Fitting a nanobody to a strand and loop of argininosuccinate lyase

How does a protein grip a surface where much of what is on offer is bare backbone? This site, on a target listed as argininosuccinate lyase from Paracoccaceae, combines beta strands with a glycine-rich loop and sets acidic side chains beside hydrophobic ones. A binder has to cover the greasy groups while replacing the hydrogen bonds that the polar ones make with water. Every structure and outcome here is a computed prediction, and none was measured in a laboratory.

The target sequence, possibly a single domain, is: MIGRSAFTVVALAAMTLPALADDVTFTLSNMSSADLTEFYASPVGNDNWEENILGGGVLSAGASGEVTINGAQGCDYDLRMVFADGDVVEDSSNICDTATYTIQ

The starting nanobody is: QVQLVESGGGMVQPGGSLRLSCAASGFTFGSYAMSWVRRAPGKGPEWVSSITSSSSIMLYADSVKGRFTISRDNAKNTLYLQMNSLKPEDTALYYCAKISTEGGITDEDWGQGTQVTVSS

In silico complex, binder last:
């Protein structure tokens, strides 16, 4: 016995939520004791850092900035931060769930 | 020879708007991240905003977030800074800068600057 079934999906108009997968904004807060001189962000799984996006100046100790990532490639990003005293911090974060990324 | 020429500065009242431009030549503009840096009278340089080569990531200092928008047009080798809701504290000489792939910026990667003056 061979049967055919068809599903009719009734599309309901729903209020759209913000599209987090396309653009993501978060605060980068430097609560460390050193000025941040380089900042890199790349999707996890990328073997190479993209571009330093904090040039020509610094994000001073105690200061904050806003990061906007257009067309984010998922939510998991690797971060690399280089400080004026030579320290380097690398971390991974879910940028879709992070309102503020704080460096201590 | 890297050349960066800023323009679009001027005098405006508080709450006004200006759009700065930076014309780039002497390098492959679309391969480099760029930044805006400002120097207020009697102060050292203060980073304002940065943008990746493809406009995938923008970064803003807290003092300008929500008021300034960085953008670029790689077909025209031009960097932009749209400045809205200007305050007297934004008075400064504004420079665009090429961000080195090795990190850091030297004087040879900066333009001459364009003056922005915000006063009542």

Numbering runs sequentially along each chain, without an antibody scheme. At the start, binder Ser56, Met58, Tyr60 and Asp62 pair backbone to backbone with target Asn70, Thr68, Glu66 and Ser64. The binder's CDR loops and framework also meet the target loop that begins at Glu51. Each step changes binder residues in the incumbent, the best design so far.

What happens on changing Ser56 to Asp and Met58 to Leu? Predicted affinity rises, and this design becomes the incumbent. Both CDR2 positions keep their backbone pairing, and binder Ala33 gains a backbone hydrogen bond to target Glu51. Yet Leu58 loses methionine's packing against target Thr68 and Asn70, and Asp56 sits near the like charge of target Glu50. The contacts do not clearly explain the gain, and neither change can take the credit alone.

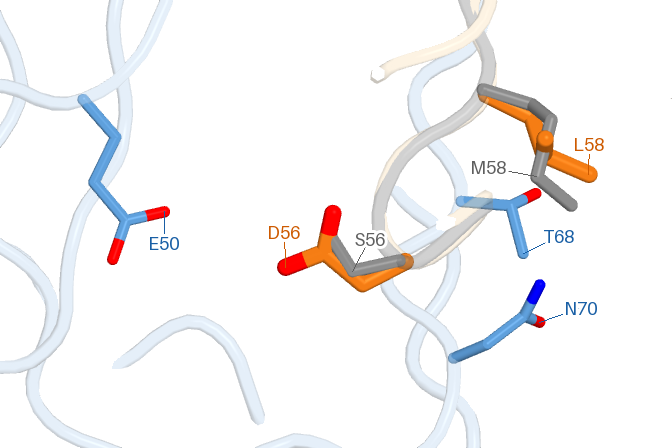
Ser56 to Asp and Met58 to Leu, with old side chains in gray, new ones in orange, and target Glu50, Thr68 and Asn70 in blue. Throughout, dashed lines are the polar contacts of just the one model drawn; a bond that most other predictions lack is treated as absent in the text.

How does Thr52 to Tyr fare? It comes out far behind in the prediction. Threonine rests against target Ile53, whereas the tyrosine design has no reliable modelled placement. A large ring probably cannot fit where CDR2 meets the target loop.

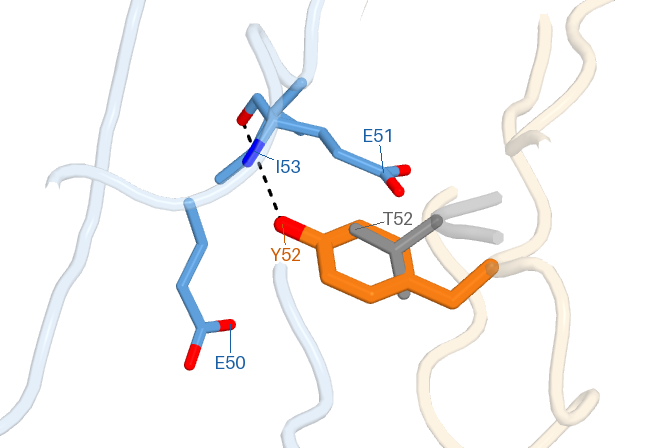
Thr52 to Tyr beside target Glu50, Glu51 and Ile53.

What follows from Ala33 to Phe with Ser55 to Leu? Predicted affinity falls sharply. In the incumbent, the backbones of Ala33 and Ser55 hydrogen-bond to target Glu51 and Asn70 respectively; afterward, the binder's position is uncertain. Phenylalanine may crowd the target loop, but this step does not separate the changes.

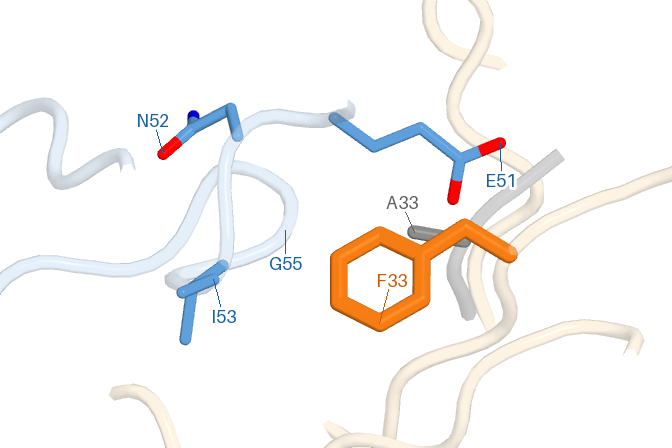
Ala33 to Phe with target Glu51, Asn52, Ile53 and Gly55.

And what of Thr52 to Ser? It is superior by the score and is carried forward. Without threonine's methyl group, packing against target Ile53 gives way to a light brush with Glu51 and Ile53. Elsewhere, binder Glu108 gains a hydrogen bond to the backbone of target Gly56, binder Asp56 no longer sits close to target Glu50, and binder Ile57 loses contact with target Ile69. The smaller side chain may let the surfaces settle together more comfortably.

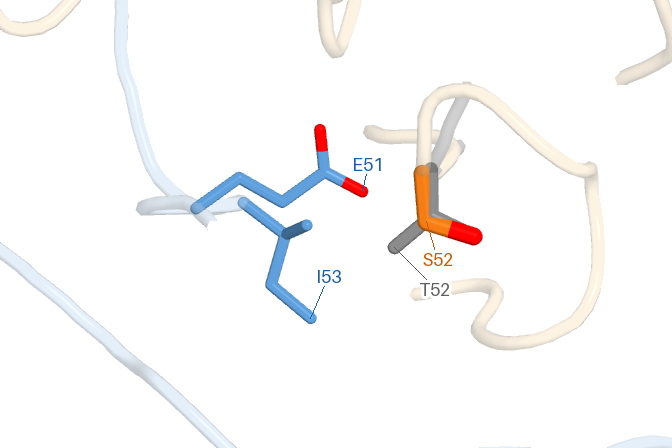
Thr52 to Ser next to target Glu51 and Ile53.

What results from Ser53 to Lys, Ile57 to Asn, Leu59 to Trp and Ile99 to Trp together? The design is far inferior by the score, and no dependable complex emerges. The incumbent's Ser53 hydrogen-bonds to target Glu51, its Ile57 and Leu59 cover a hydrophobic patch including target Ile53, Leu54 and Val67, and its Ile99 lies against target Asn52 and Gly55. Added bulk and a polar amide on that patch could both hurt, though no single change can be blamed.

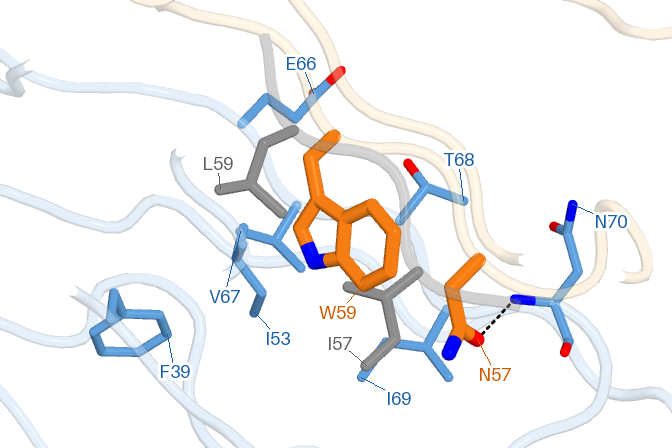
Leu59 to Trp and Ile57 to Asn among target residues including Phe39, Ile53, Val67 and Ile69.

Where do Met34 to Leu and Ile99 to Val leave the design? It comes out about level in the prediction, so the incumbent stays. Valine keeps isoleucine's contact with target Gly55 but not with Asn52, and Leu34 grazes Gly55 where methionine has no lasting contact. Binder Trp47 gains packing against target Leu59, while binder Ser55 loses its bond to target Asn70. Small gains and losses seem to cancel.

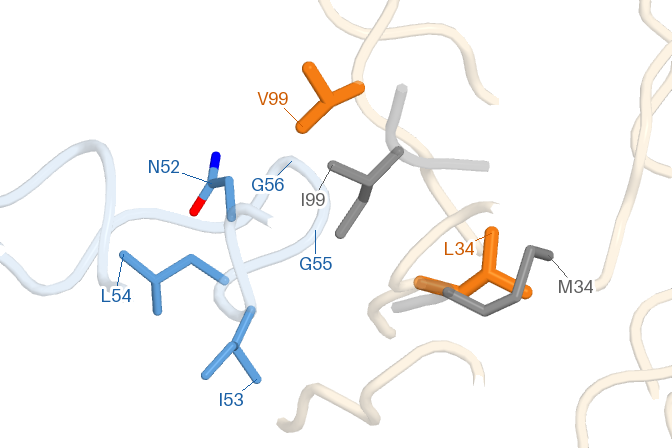
Ile99 to Val and Met34 to Leu along the target loop from Asn52 to Gly56.

What does Asp107 to Arg do? Predicted affinity holds about steady, and the change is not kept. Although some contacts rearrange elsewhere, neither side chain consistently reaches the target, which probably explains why reversing this CDR3 charge matters so little.

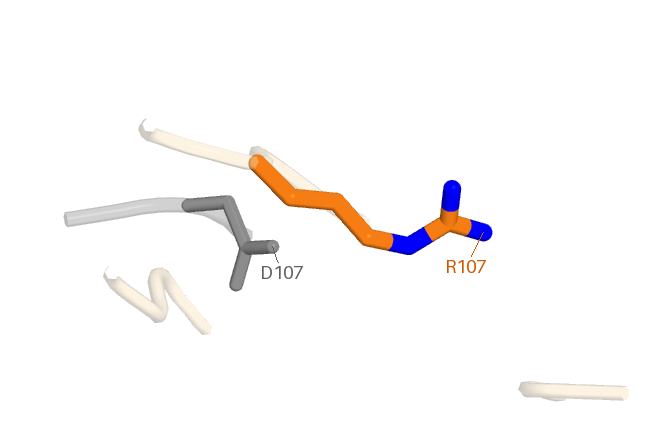
Asp107 to Arg, with no target residue near enough to draw.

How do Met34 to Leu, Ile99 to Val, Thr101 to Tyr and Glu108 to Tyr perform together? They come out ahead in the prediction, and all four enter the incumbent. Where Thr101 only skims target Tyr40 and Asn52, Tyr101 lies against target Glu38 and Asn52 and hydrogen-bonds to the latter. Val99 covers target Gly55 and Gly56, Leu34 grazes Gly55, and Tyr108 keeps glutamate's packing against Gly56 without its hydrogen bond. Binder Ser35 also gains a bond to the backbone of target Gly57.

Since the first two changes are neutral as a pair, the tyrosines probably contribute, perhaps in concert with them. Flat rings can lie well against amides and exposed glycine backbone, but neither tyrosine is introduced alone.

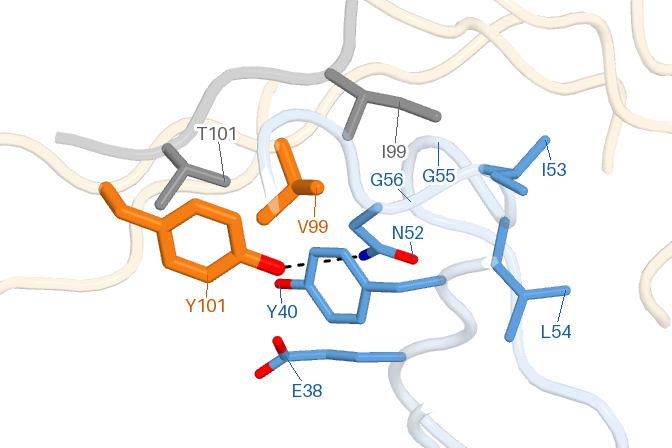
Ile99 to Val and Thr101 to Tyr with target Glu38, Tyr40 and the stretch from Asn52 to Gly56.

What is the effect of Ser52 to Thr, Leu58 to Ile, Ile105 to Arg and Tyr108 to Leu? The result is about equal by the score, and the incumbent stands. Thr52 presses more closely than serine on target Glu51 and Ile53, Ile58 keeps the backbone pairing with target Thr68, and Leu108 still covers target Gly56. Binder position 105 has no lasting contact either way. Serine's earlier advantage over threonine may be offset here, or may depend on its surroundings.

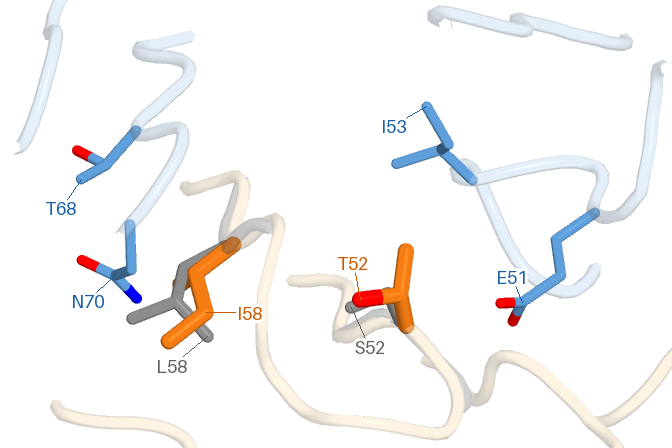
Leu58 to Ile and Ser52 to Thr with target Glu51, Ile53, Thr68 and Asn70.

How does Leu58 to Tyr compare? It roughly ties in the prediction and is not adopted. Both residues pair with target Thr68 through the backbone, an interaction that appears to ask little of the side chain.

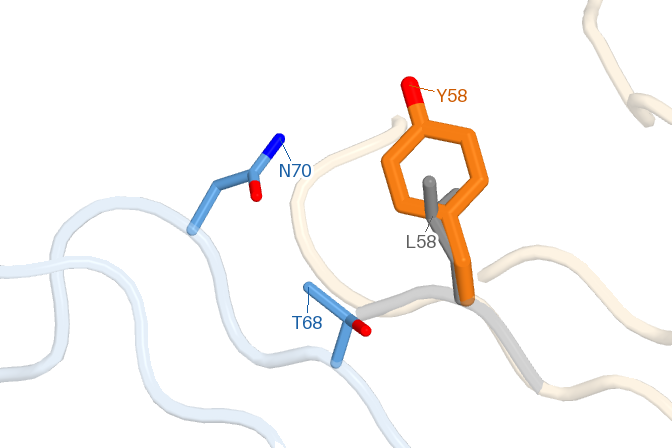
Leu58 to Tyr beside target Thr68 and Asn70.

What comes of Ala33 to Asn with Ser50 to Val? Predicted affinity falls steeply, and the binder cannot be placed with confidence. In the incumbent, Ala33 nestles against target Glu51 and Ile53, while Ser50 touches target Leu54 and hydrogen-bonds to its backbone. Valine has no hydroxyl to offer, and both replacements need more room, so either or both could be responsible.

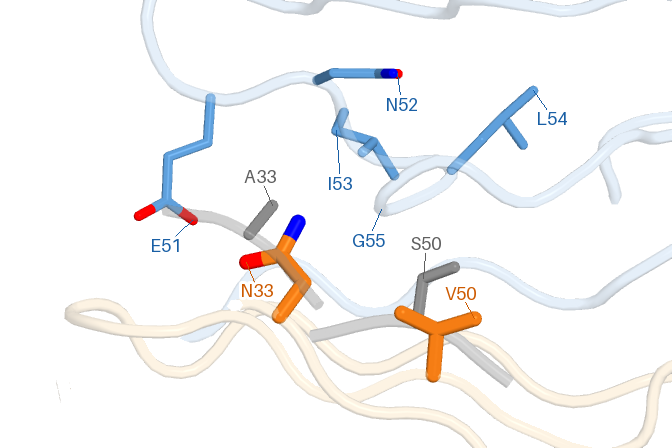
Ala33 to Asn and Ser50 to Val along target Glu51 through Gly55.

What about Leu34 to Met, Ser52 to Thr, Asp56 to Ser and Tyr101 to Gln? By the score, this design is far inferior. Gln101 trades tyrosine's contacts for hydrogen bonds to target Glu38 and Tyr40. Met34 still grazes target Gly55, and Ser56 still pairs with target Asn70. Thr52 leans more firmly on target Glu51 and Ile53, while binder Ala33 loses its contact with Ile53. Undoing several adopted changes may carry a cumulative cost, but these modest differences do not explain so large a drop.

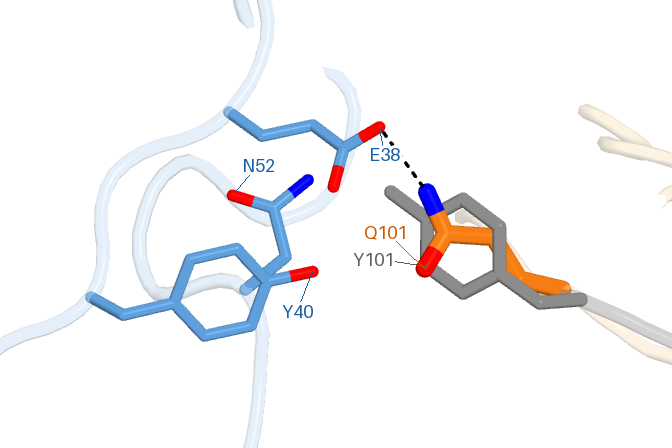
Tyr101 to Gln with target Glu38, Tyr40 and Asn52.

What does Tyr101 to Glu do on its own? Predicted affinity is little changed, and tyrosine stays. Glutamate gives up the contacts with target Glu38 and Asn52, and binder Val99 loses touch with target Gly56. The ring's interactions therefore seem dispensable, however convincing they look in the modelled structure.

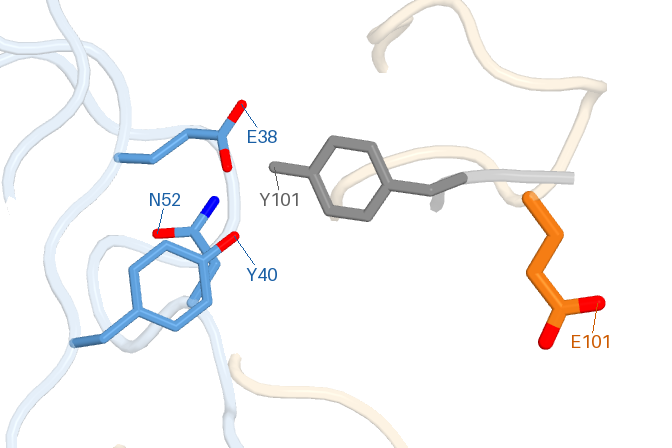
Tyr101 to Glu near target Glu38, Tyr40 and Asn52.

How does Leu58 to Ile fare alone? It is on a par by the score and is set aside. The backbone pairing with target Thr68 persists, and binder Ser55 regains its backbone bond to target Asn70. Beta-branched residues generally suit strands, but that brings no evident benefit here.

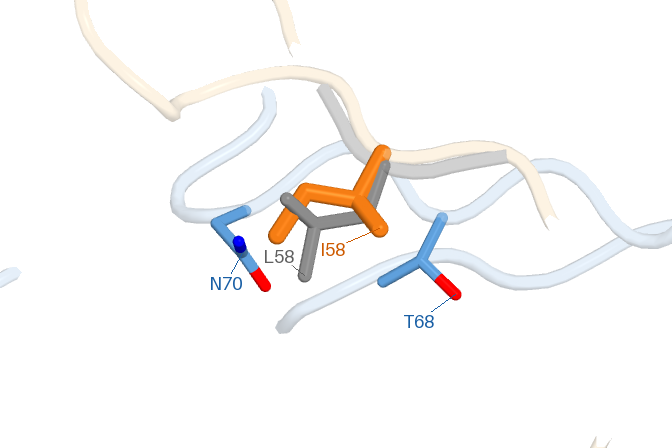
Leu58 to Ile next to target Thr68 and Asn70.

What happens with Thr28 to Asn? The design comes out about even in the prediction, leaving the incumbent in place. Neither residue at this CDR1 position maintains contact with the target, so the change probably just exchanges small polar groups outside the interface.

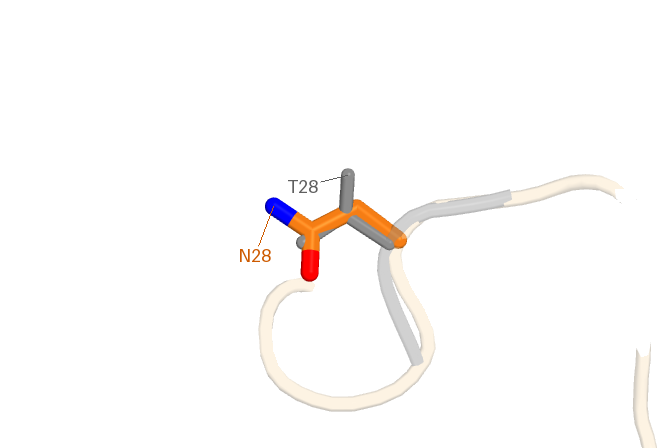
Thr28 to Asn, with no target residue within drawing range.

Where do Ala33 to His and Val99 to Ser lead? The pair comes out far behind in the prediction. His33 keeps alanine's contact with target Glu51 but loses Ile53, and Ser99 exchanges packing against target Gly55 and Gly56 for a hydrogen bond to the backbone of Asn52. The binder shifts: its Pro45 and Trp47 now pair with the backbone of target Val58, while its Ser35 loses the bonds to target Gly55 and Gly57. Histidine's bulk may displace the loop, consistent with the other enlargements of Ala33, though each comes with a second change.

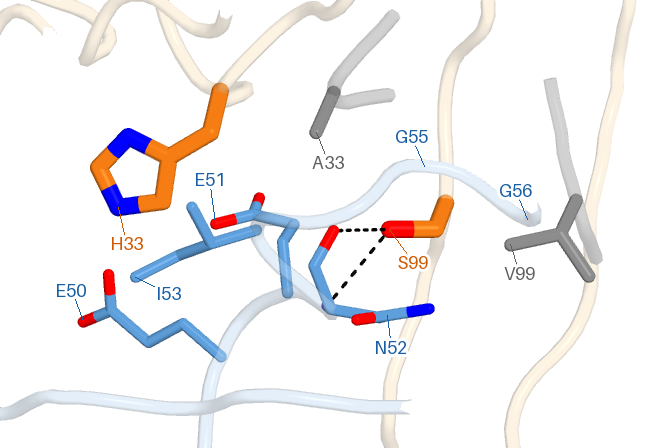
Ala33 to His and Val99 to Ser with target residues including Glu51, Asn52, Ile53, Gly55 and Gly56.

What is the outcome of Tyr101 to Arg? Predicted affinity stays about the same, and the incumbent remains. Arginine forms a salt bridge with target Glu38 in place of tyrosine's packing and hydrogen bond. Since glutamate does about as well at this position, charge appears to count for little, perhaps because water screens it.

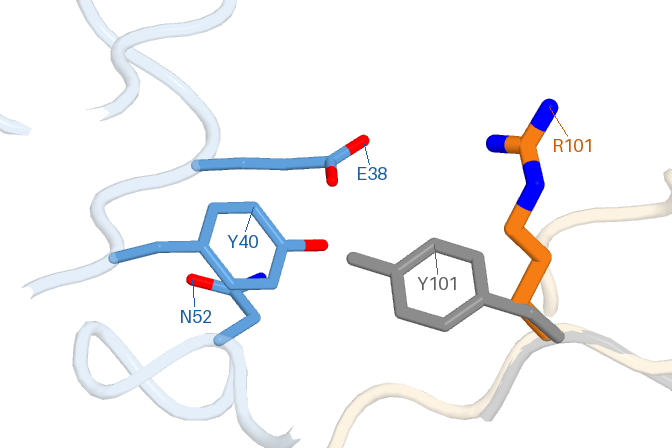
Tyr101 to Arg beside target Glu38, Tyr40 and Asn52.

How do Leu34 to Glu and Val99 to Thr compare? They are about equal by the score and are not carried forward. Glu34, like leucine, only brushes target Gly55. Thr99 hydrogen-bonds to target Asn52 instead of covering the glycines, and binder Tyr101 loses its own bond to Asn52 and its packing against target Glu38. Threonine is shaped much like valine, which may be why its polarity is tolerated.

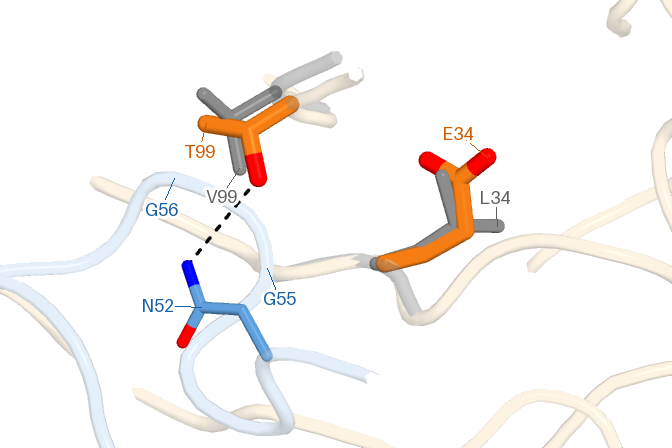
Val99 to Thr and Leu34 to Glu with target Asn52, Gly55 and Gly56.

What follows from Ser52 to Thr, Ser53 to Glu, Ile57 to Pro and Tyr101 to Phe? Predicted affinity falls a long way, and no trustworthy arrangement of the complex emerges. Glu53 puts a negative charge where serine hydrogen-bonds to the acidic target Glu51. Proline replaces an isoleucine that rests on target Ile53 and Ile69, and may distort the paired strand. These are likelier culprits than the methyl added at binder position 52 or the hydroxyl removed at 101, but the step cannot separate them.

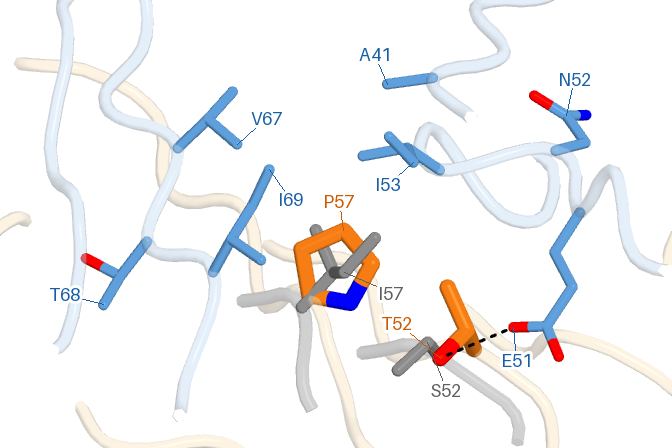
Ile57 to Pro and Ser52 to Thr among target residues including Ala41, Glu51, Ile53 and Ile69.

The best design overall is the incumbent, which carries Met34 to Leu, Thr52 to Ser, Ser56 to Asp, Met58 to Leu, Ile99 to Val, Thr101 to Tyr and Glu108 to Tyr. It comes out far ahead of the start in the prediction, and its interface is modelled with confidence.

Its sequence is: QVQLVESGGGMVQPGGSLRLSCAASGFTFGSYALSWVRRAPGKGPEWVSSISSSSDILLYADSVKGRFTISRDNAKNTLYLQMNSLKPEDTALYYCAKVSYEGGITDYDWGQGTQVTVSS

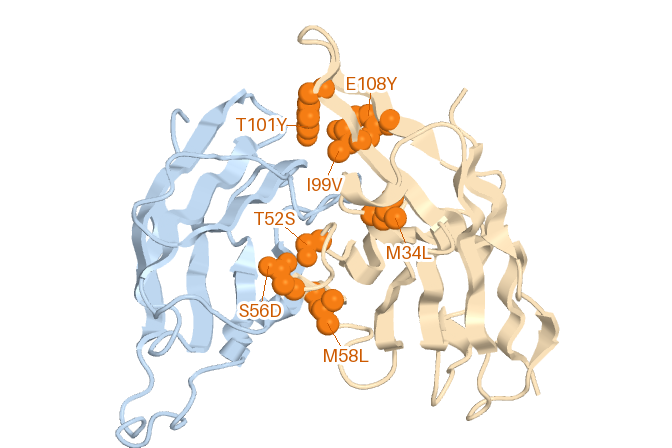
The whole final complex, with the target in pale blue, the binder in pale orange and side chains that differ from the start as orange spheres.

What, then, does this target want? The predictions favor a binder whose positions 56, 58, 60 and 62 pair with the target backbone from Asn70 to Ser64, with leucine, isoleucine or tyrosine serving about equally at 58. They favor keeping binder Ile57, Leu59 and Trp47 as hydrophobic cover for target Ile53, Leu54, Val67 and Ile69. Against the target loop they favor small binder residues: Ala33, Ser52, and the hydrogen-bonding Ser35, Ser50 and Ser53.

In CDR3, the predictions accept beta-branched isoleucine, valine or threonine at 99. The best design has tyrosines at 101 and 108, but 101 tolerates either charge and leucine can also cover target Gly56 from 108. The clearest thing to avoid is a large ring at binder position 52. On the weaker evidence of combined changes, the predictions also disfavor enlarging binder Ala33, replacing Ser50 or Ser53, putting asparagine or proline at 57, tryptophan at 59 or 99, or serine at 99.